Client: What surface of the target does the binder cover?

Consultant: A largely helical, hydrophobic patch on an HD domain-containing protein from Bacteroides, formed mostly by residues near the C-terminus and edged by acidic side chains. The structures and outcomes here come from prediction, and none is a laboratory measurement.

Client: The target sequence is: MVMQELASLDIEAIKQFALKDWELGETHGLPHWQRVERNGIILATSEVNITVVRLFAYLHDKCRIDNGYDVEHGKRAAIMINGIRHTLLKELTDNELELLSKACELHTTTLRTGNSTIDTCFDADRLDLERVGIIPYPNKMATVKGEYYAKNLGEFYDLAALITME

The starting design, a 75-residue minibinder, is: QLEDIADFISEENIKRIAKKLIKFLRSVSSSSSSSSSSSSSEVRETARAFERVLSRMNPKQRKFFLKALKKLKSV

Predicted starting complex, target first:
């Protein structure tokens, strides 16, 4: 139900915000964000707030300072999200804002939270690990669908190719 | 009782797949398509991905897919 009421949120504006001043290249940049969004769309169930998952894709790495051991970038992303709460994110409910902020903050440190939206964000990111030479491990997934697709990566990539053709 | 494992493909994603199949078929038919072998091989690999994904749909999902496809083609 909530998803049907979010047509006014401008995902393209968020994408352009994430791109502004981005200088760290593609490994954690736009191609990664687009794959995380696609992965989240594949993983989402009816309980998942898809708007939060899509926003996470473009915002979770925005505050990186490098491509390496940047353990604090999740916390910086959460701070940034609160800073744009009343501008770019003004259409979010308070609950959606909290979910987005927590997903970004915790994605660097936490395996699973029990929240279906946040855990879907985690697995959407994890299913893109092969871009850095790491095979996604099923037992490191936070959701049932994430674990299934980590065990069946060929099936996942077939589906992903169809979702991203646009 | 006997459950289809393909429940992991949501109805919303089935609609997306149907839309993308129509777009793919239109792009292949209307494109002057470069003579480059990479363009031809990408088309074949995409077609095979559709075949594999569609073959995994259970009967309910396939019926929903065909219904979605008919609606898109009738516009």
């Amino acid at each position: 139900m909530v998803m049907q009421e979010l047509a006014s949120l401008d995902i393209e504006a968020i994408k352009q915000f994430a791109l502004k001043d981005w200088e760290l290249g593609e490994t954690h940049g736009l191609p990664h964000w687009q794959r995380v969004e696609r992965n989240g769309i594949i993983l989402a169930t009816s309980e998942v707030n898809i708007t939060v998952v899509r926003l996470f894709a473009y915002l979770h790495d925005k505050c990186r300072i490098d491509n390496g051991y940047d353990v604090e970038h999740g916390k910086r992303a959460a701070i940034m999200i609160n800073g744009i709460r009343h501008t770019l994110l003004k259409e979010l409910t308070d609950n959606e804002l909290e979910l987005l902020s927590k997903a970004c903050e915790l994605h660097t440190t936490t395996l699973r939270t029990g929240n279906s939206t946040i855990d879907t964000c985690f697995d959407a990111d994890r299913l893109d690990l092969e871009r850095v030479g790491i095979i996604p491990y099923p037992n490191k997934m936070a959701t049932v669908k994430g674990e299934y697709y980590a065990k069946n990566l060929g099936e996942f990539y077939d589906l992903a190719a169809l979702i991203t053709m646009e | 009782q006997l459950e289809d494992i393909a429940d992991f493909i949501s109805e919303e994603n089935i609609k997306r797949i149907a839309k993308k199949l129509i777009k793919f078929l239109r792009s292949v038919s209307s494109s002057s398509s470069s003579s480059s072998s990479s363009s031809s091989s990408e088309v074949r690999e995409t077609a095979r991905a559709f075949e594999r994904v569609l073959s995994r749909m259970n009967p309910k999902q396939r019926k929903f897919f065909l219904k979605a496809l008919k609606k898109l083609k009738s516009v």

How do they meet?

Consultant: The binder's N-terminal loop lies against the target's Tyr148 and Tyr149. Its first helix reaches the target's Ile41, Ile163 and Met165, and its second runs along Glu155, Asp158, Leu159 and Leu162. Each mutant alters the binder and is compared with the template, the best design so far.

Client: What happens with Ala49 to Glu and Arg52 to Glu?

Consultant: Predicted affinity falls sharply. In the template's second helix, Ala49 rests on the target's Leu162 and Arg52 forms a salt bridge with the target's Asp158. The mutant cannot be placed reliably, so its contacts are unknown. Acids probably suit neither a leucine nor an aspartate as neighbors, though either mutation could be responsible.

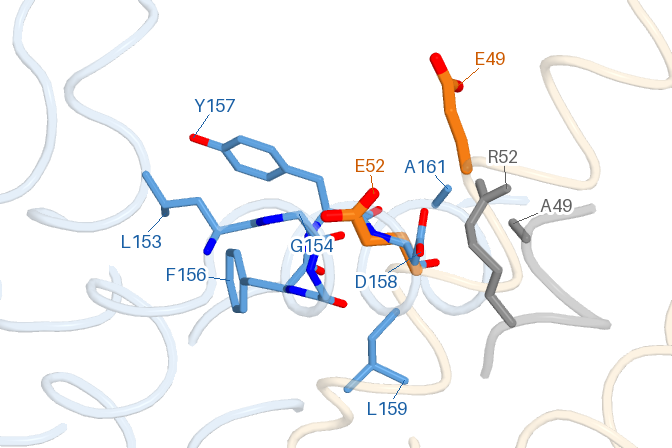
Ala49 to Glu and Arg52 to Glu, overlaid on the template's pose near the target's Glu155, Asp158 and Leu159, with old side chains gray, new ones orange and target residues blue. Here and below, any dashes link polar atoms that lie close in one sampled model; the description keeps to bonds found in a majority of the models.

Client: And Ile5 to Lys with Ser38 to Ala?

Consultant: Computed binding goes up, and this mutant becomes the template. In the loop, Lys5 lies against the target's Tyr148 as isoleucine did, which lysine's long hydrocarbon stem allows. Position 38, in the second helix, has no lasting target contact either way. Alanine may steady that helix, but the contacts do not explain the gain or assign it to one mutation.

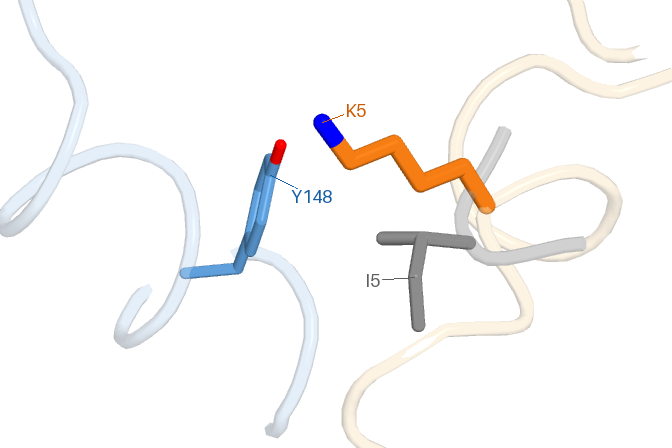
Ile5 to Lys beside the target's Tyr148.

Client: How about Ala49 to Met with Arg52 to Lys?

Consultant: The pair is disfavored by the calculation. Met49 still touches the target's Leu162. Lys52 keeps the salt bridge to the target's Asp158 but loses arginine's packing against it, and new contacts from the binder's Lys20 and Phe50 to the target's Met165 do not compensate. Charge alone may be insufficient at 52, although the methionine could also be the cost.

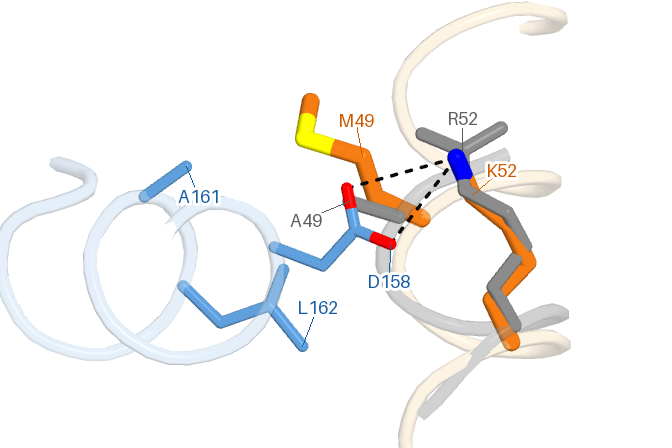
Ala49 to Met and Arg52 to Lys with the target's Asp158, Ala161 and Leu162.

Client: What do Phe8 to Asn and Lys20 to Met do?

Consultant: They are expected to hurt badly. The template's Phe8 nestles against the target's Lys145, Tyr148 and Tyr149, and its backbone hydrogen-bonds to Tyr149. Lys20, in the first helix, only grazes the target's Leu162 and Thr164. No trustworthy pose emerges for the mutant. I suspect the small, polar asparagine on that aromatic surface, but it is not tested separately.

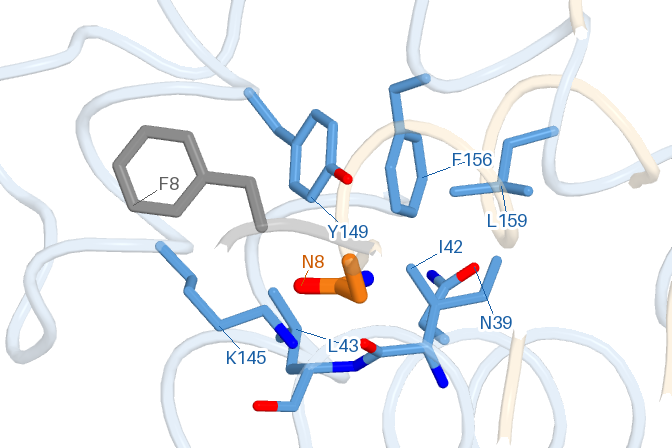
Phe8 to Asn, overlaid on the template's pose near the target's Ile42, Lys145, Tyr149 and Leu159.

Client: And Arg52 to Ile alone?

Consultant: Computed binding drops steeply, and the binder's position becomes uncertain. Isoleucine is short, branched and uncharged, so it cannot reproduce arginine's salt bridge to the target's Asp158. With nothing else changed, this is direct evidence that the prediction depends on the side chain at 52.

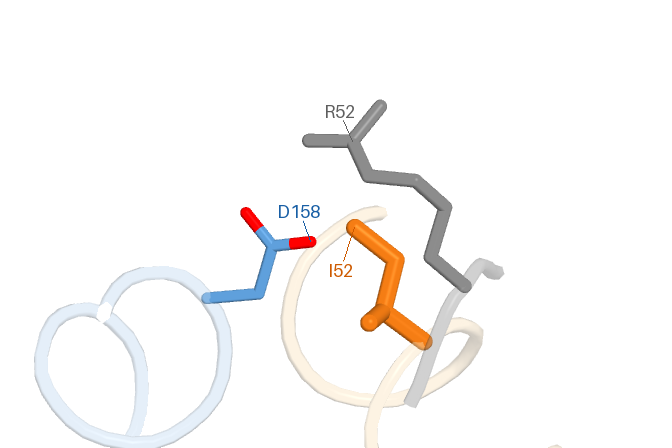
Arg52 to Ile beside the target's Asp158.

Client: What about Gln1 to Asp with Ile17 to Leu?

Consultant: Predicted affinity holds about level, so the template stays. Position 1 loses a faint touch on the target's Val144. In the first helix, Leu17 keeps isoleucine's contacts with the target's Leu162 and Ile163 and adds Leu159. The binder also gains contacts with the target's Met165, while Arg52 stops packing on the target's Asp158 and Arg56 loses its salt bridge there. These shifts may cancel.

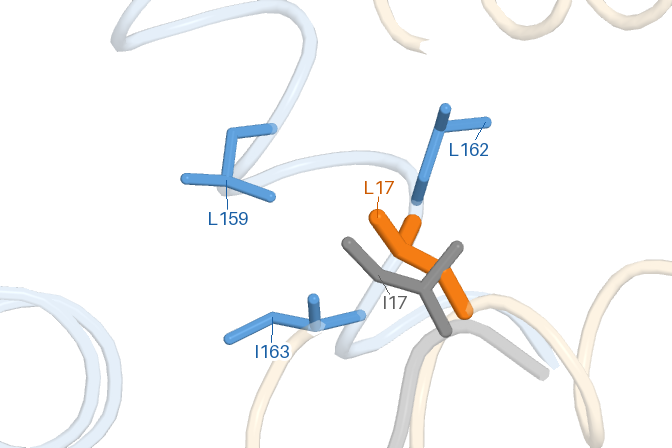
Ile17 to Leu among the target's Leu159, Leu162 and Ile163.

Client: How does Phe8 to Leu with Asn13 to Leu fare?

Consultant: The calculation has no real preference. Leu8 still packs against the target's Tyr148, and its backbone hydrogen-bonds to Lys145 as well as Tyr149, though it no longer packs on those two. In the first helix, Leu13 trades asparagine's hydrogen bond to the target's Ile41 backbone for hydrophobic contact with Ile42, while staying on Ile163. Contacts with the target's Met165 appear too. Both leucines seem tolerable, but neither is kept.

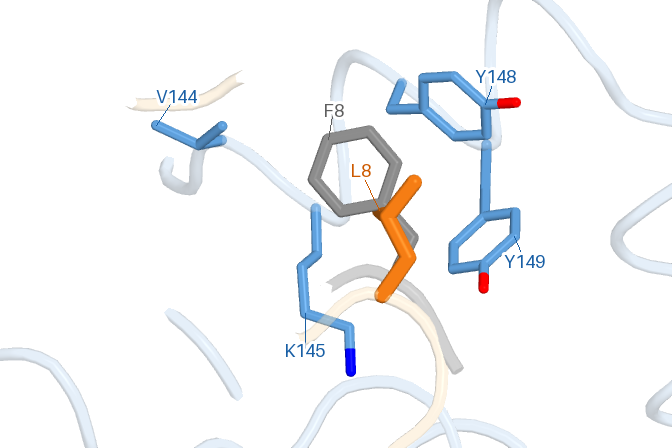
Phe8 to Leu with the target's Val144, Lys145, Tyr148 and Tyr149.

Client: And Arg16 to Gly?

Consultant: It is strongly disfavored by the calculation. The template's Arg16 lies against the target's Ile163, whereas the mutant has no dependable pose. Glycine removes that side chain and also tends to loosen helices, so lost packing, a less stable first helix or both could explain it.

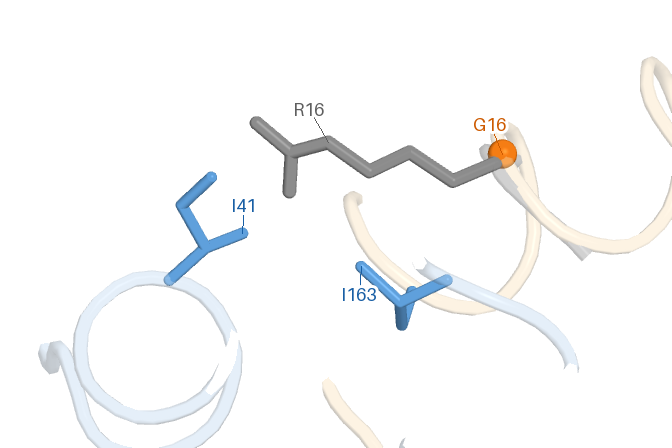
Arg16 to Gly near the target's Ile41 and Ile163.

Client: What comes of Ile9 to Ser with Lys20 to Arg?

Consultant: A large fall in predicted affinity. The template's Ile9, in the loop, just brushes the target's Leu159, and Lys20 brushes its Leu162 and Thr164. Such light contacts do not readily explain why the mutant cannot be placed with confidence. Serine may remove hydrophobic support for the loop, but the arginine cannot be excluded.

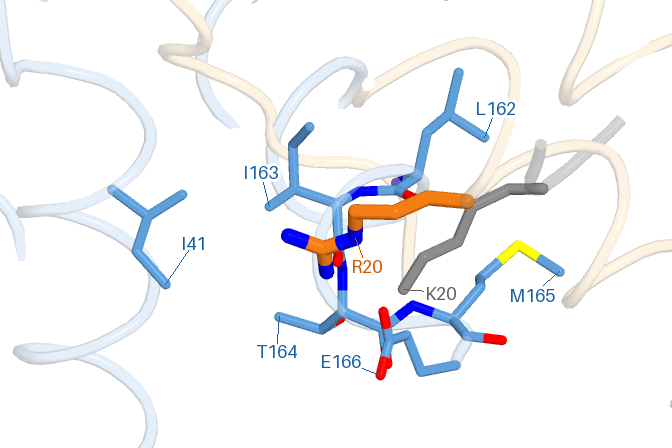
Lys20 to Arg, overlaid on the template's pose near the target's Leu162, Ile163, Thr164 and Met165.

Client: And Phe8 to Leu with Lys20 to Gly?

Consultant: Computed binding is essentially unchanged, and the template stands. Leu8 covers the target's Lys145, Tyr148 and Tyr149 as phenylalanine did, adding a backbone hydrogen bond to Lys145. Gly20 skims the target's Leu162 and Thr164 much as lysine did. That suggests the lysine side chain is dispensable, though larger replacements could still interfere.

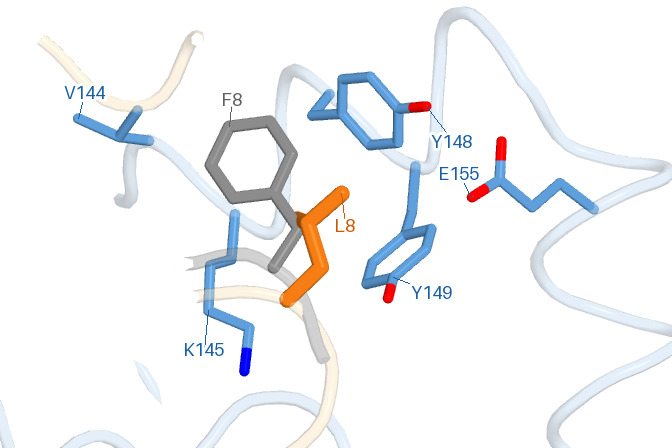
Phe8 to Leu near the target's Lys145, Tyr148, Tyr149 and Glu155.

Client: What about Phe8 to Leu with Lys23 to Met?

Consultant: Predicted affinity rises, and both mutations enter the template. Leu8 packs against the target's Tyr148 and Tyr149, and exchanges packing on Lys145 for a backbone hydrogen bond to it. Position 23, in the first helix, stays clear of the target before and after. Since Leu8 also appears in mutants without a gain, Met23 may contribute indirectly, but the contacts do not settle it.

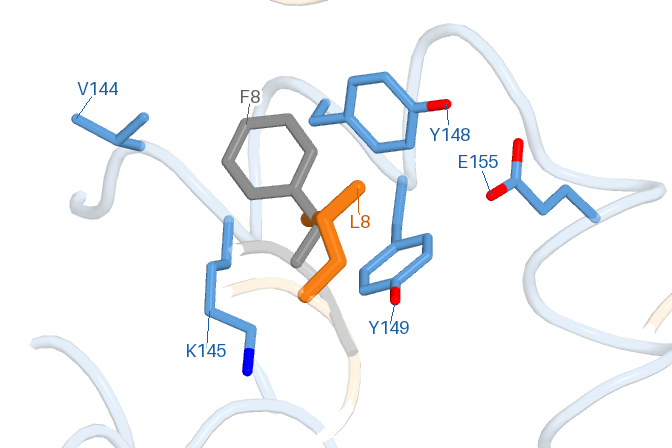
Phe8 to Leu beside the target's Val144, Lys145, Tyr148 and Tyr149.

Client: And Ala49 to Ile?

Consultant: This mutation is expected to help, and it is carried forward. In the current template, Ala49 touches the target's Asp158 and Leu162; isoleucine keeps both and reaches Ala161. Its branched hydrophobic side chain probably fills space that alanine leaves open. Size may not be the whole story, since methionine here belongs to a disfavored pair.

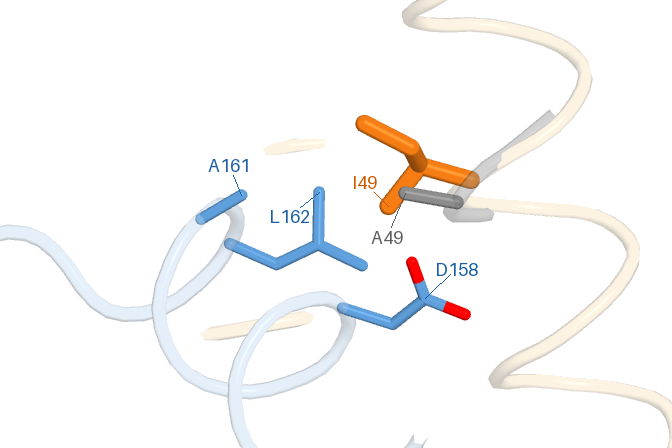
Ala49 to Ile against the target's Asp158, Ala161 and Leu162.

Client: How about Ile17 to Leu with Ser27 to Lys?

Consultant: Predicted affinity hardly moves, so neither is adopted. Leu17 holds the target's Leu162 but lets go of Ile163. In the first helix, Lys27 hydrogen-bonds to the target's Glu166 backbone, where serine had no regular contact. The binder also gains contacts with the target's Met165, while Ile49 slips off the target's Ala161. Engaging the target's tail brings no net benefit here.

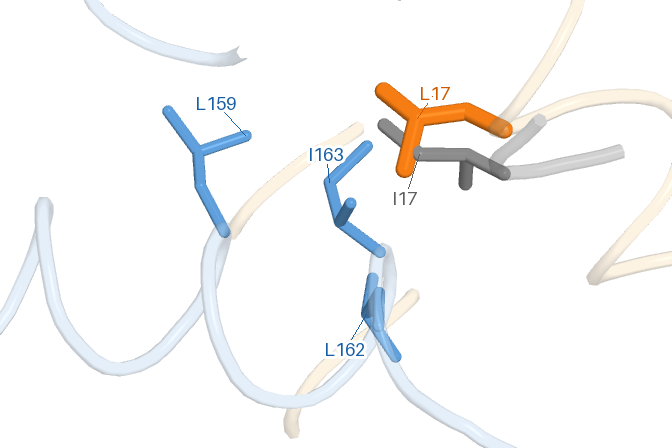
Ile17 to Leu with the target's Leu159, Leu162 and Ile163.

Client: And Leu8 to Trp with Arg52 to Asn?

Consultant: Computed binding goes down, and the template is retained. Trp8 loses packing on the target's Tyr148 and the backbone hydrogen bond to Tyr149, while Ile9 leaves the target's Leu159, perhaps because the bulky ring shifts the loop. Asn52 offers the target's Asp158 a neutral hydrogen bond in place of a salt bridge, and Arg56 moves its own salt bridge from Asp158 to Glu155. Either mutation could account for the decline.

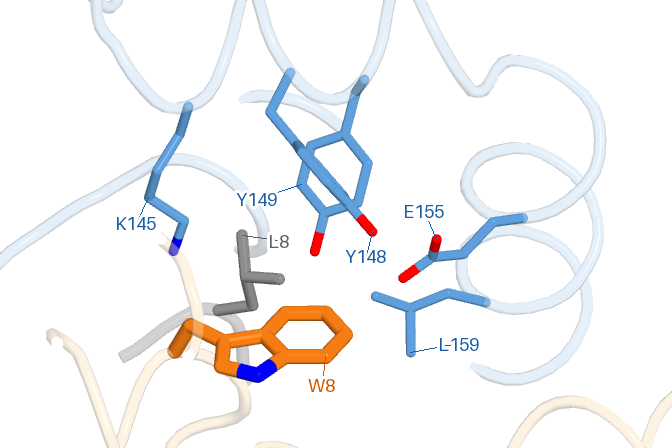
Leu8 to Trp among the target's Lys145, Tyr148, Tyr149, Glu155 and Leu159.

Client: What do Ser41 to Ala and Leu66 to Glu do?

Consultant: They leave computed binding much as it is, and are not kept. These binder positions, in the second and third helices, make no persistent contact with the target before or after, which fits the lack of effect.

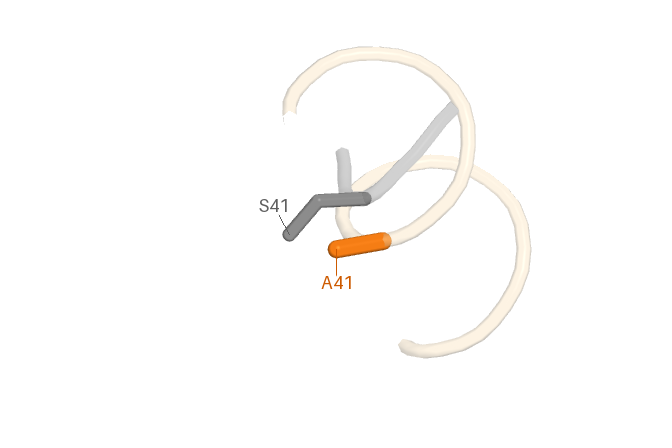
Ser41 to Ala, with no target residue near enough to be drawn.

Client: And Leu2 to Phe with Arg16 to Lys?

Consultant: The pair is neither favored nor disfavored, so the template remains. In the loop, Phe2 keeps leucine's contact with the target's Val144 and adds Lys145. Lys16 lies on the target's Ile163 as arginine did. Set beside the glycine result, this suggests that 16 needs a long, helix-friendly side chain more than arginine specifically.

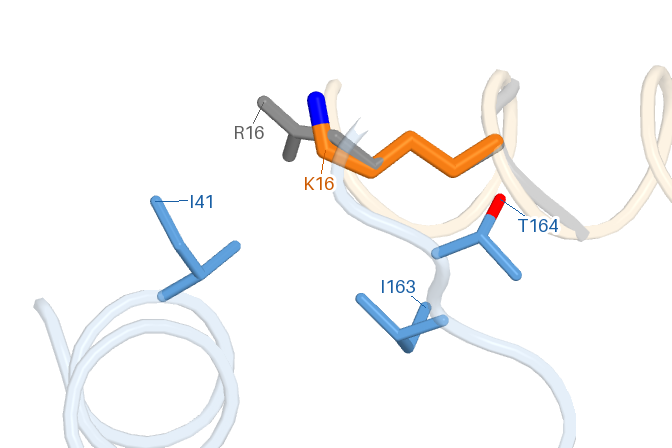
Arg16 to Lys near the target's Ile41, Ile163 and Thr164.

Client: Which design is best overall?

Consultant: The one combining Ile5 to Lys, Phe8 to Leu, Lys23 to Met, Ser38 to Ala and Ala49 to Ile. Its predicted affinity is far above the starting design's, and its interface is modelled with confidence.

Its sequence is: QLEDKADLISEENIKRIAKKLIMFLRSVSSSSSSSSSASSSEVRETARIFERVLSRMNPKQRKFFLKALKKLKSV

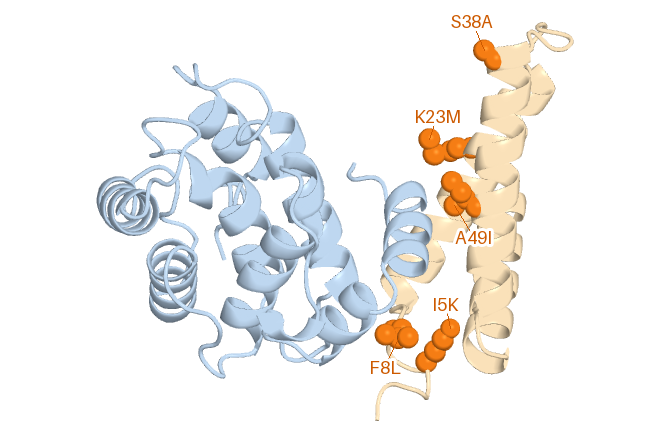
The whole final complex, with the target pale blue, the binder pale orange and side chains that differ from the start as orange spheres.

Client: So what does this target want from a binder?

Consultant: The predictions favor hydrophobic cover for the target's Leu159, Leu162 and Ile163, supplied by the binder's Ile9, Ile17, Ile49, Phe50 and Val53, with isoleucine preferred to alanine at 49. Beside that patch, they favor positive charge facing the target's Asp158, from Arg52 and Arg56; every mutant replacing Arg52 does worse, even with lysine. Binder position 16 suits arginine or lysine lying on the target's Ile163, and position 8 suits leucine or phenylalanine against the target's Tyr148 and Tyr149.

The clearest things to avoid are isoleucine at 52 and glycine at 16. Acids at 49 and 52, asparagine or tryptophan at 8, and serine at 9 are also suspect, though each appears only in a pair. Extra contacts with the target's Met165 and Glu166 bring no evident computed gain.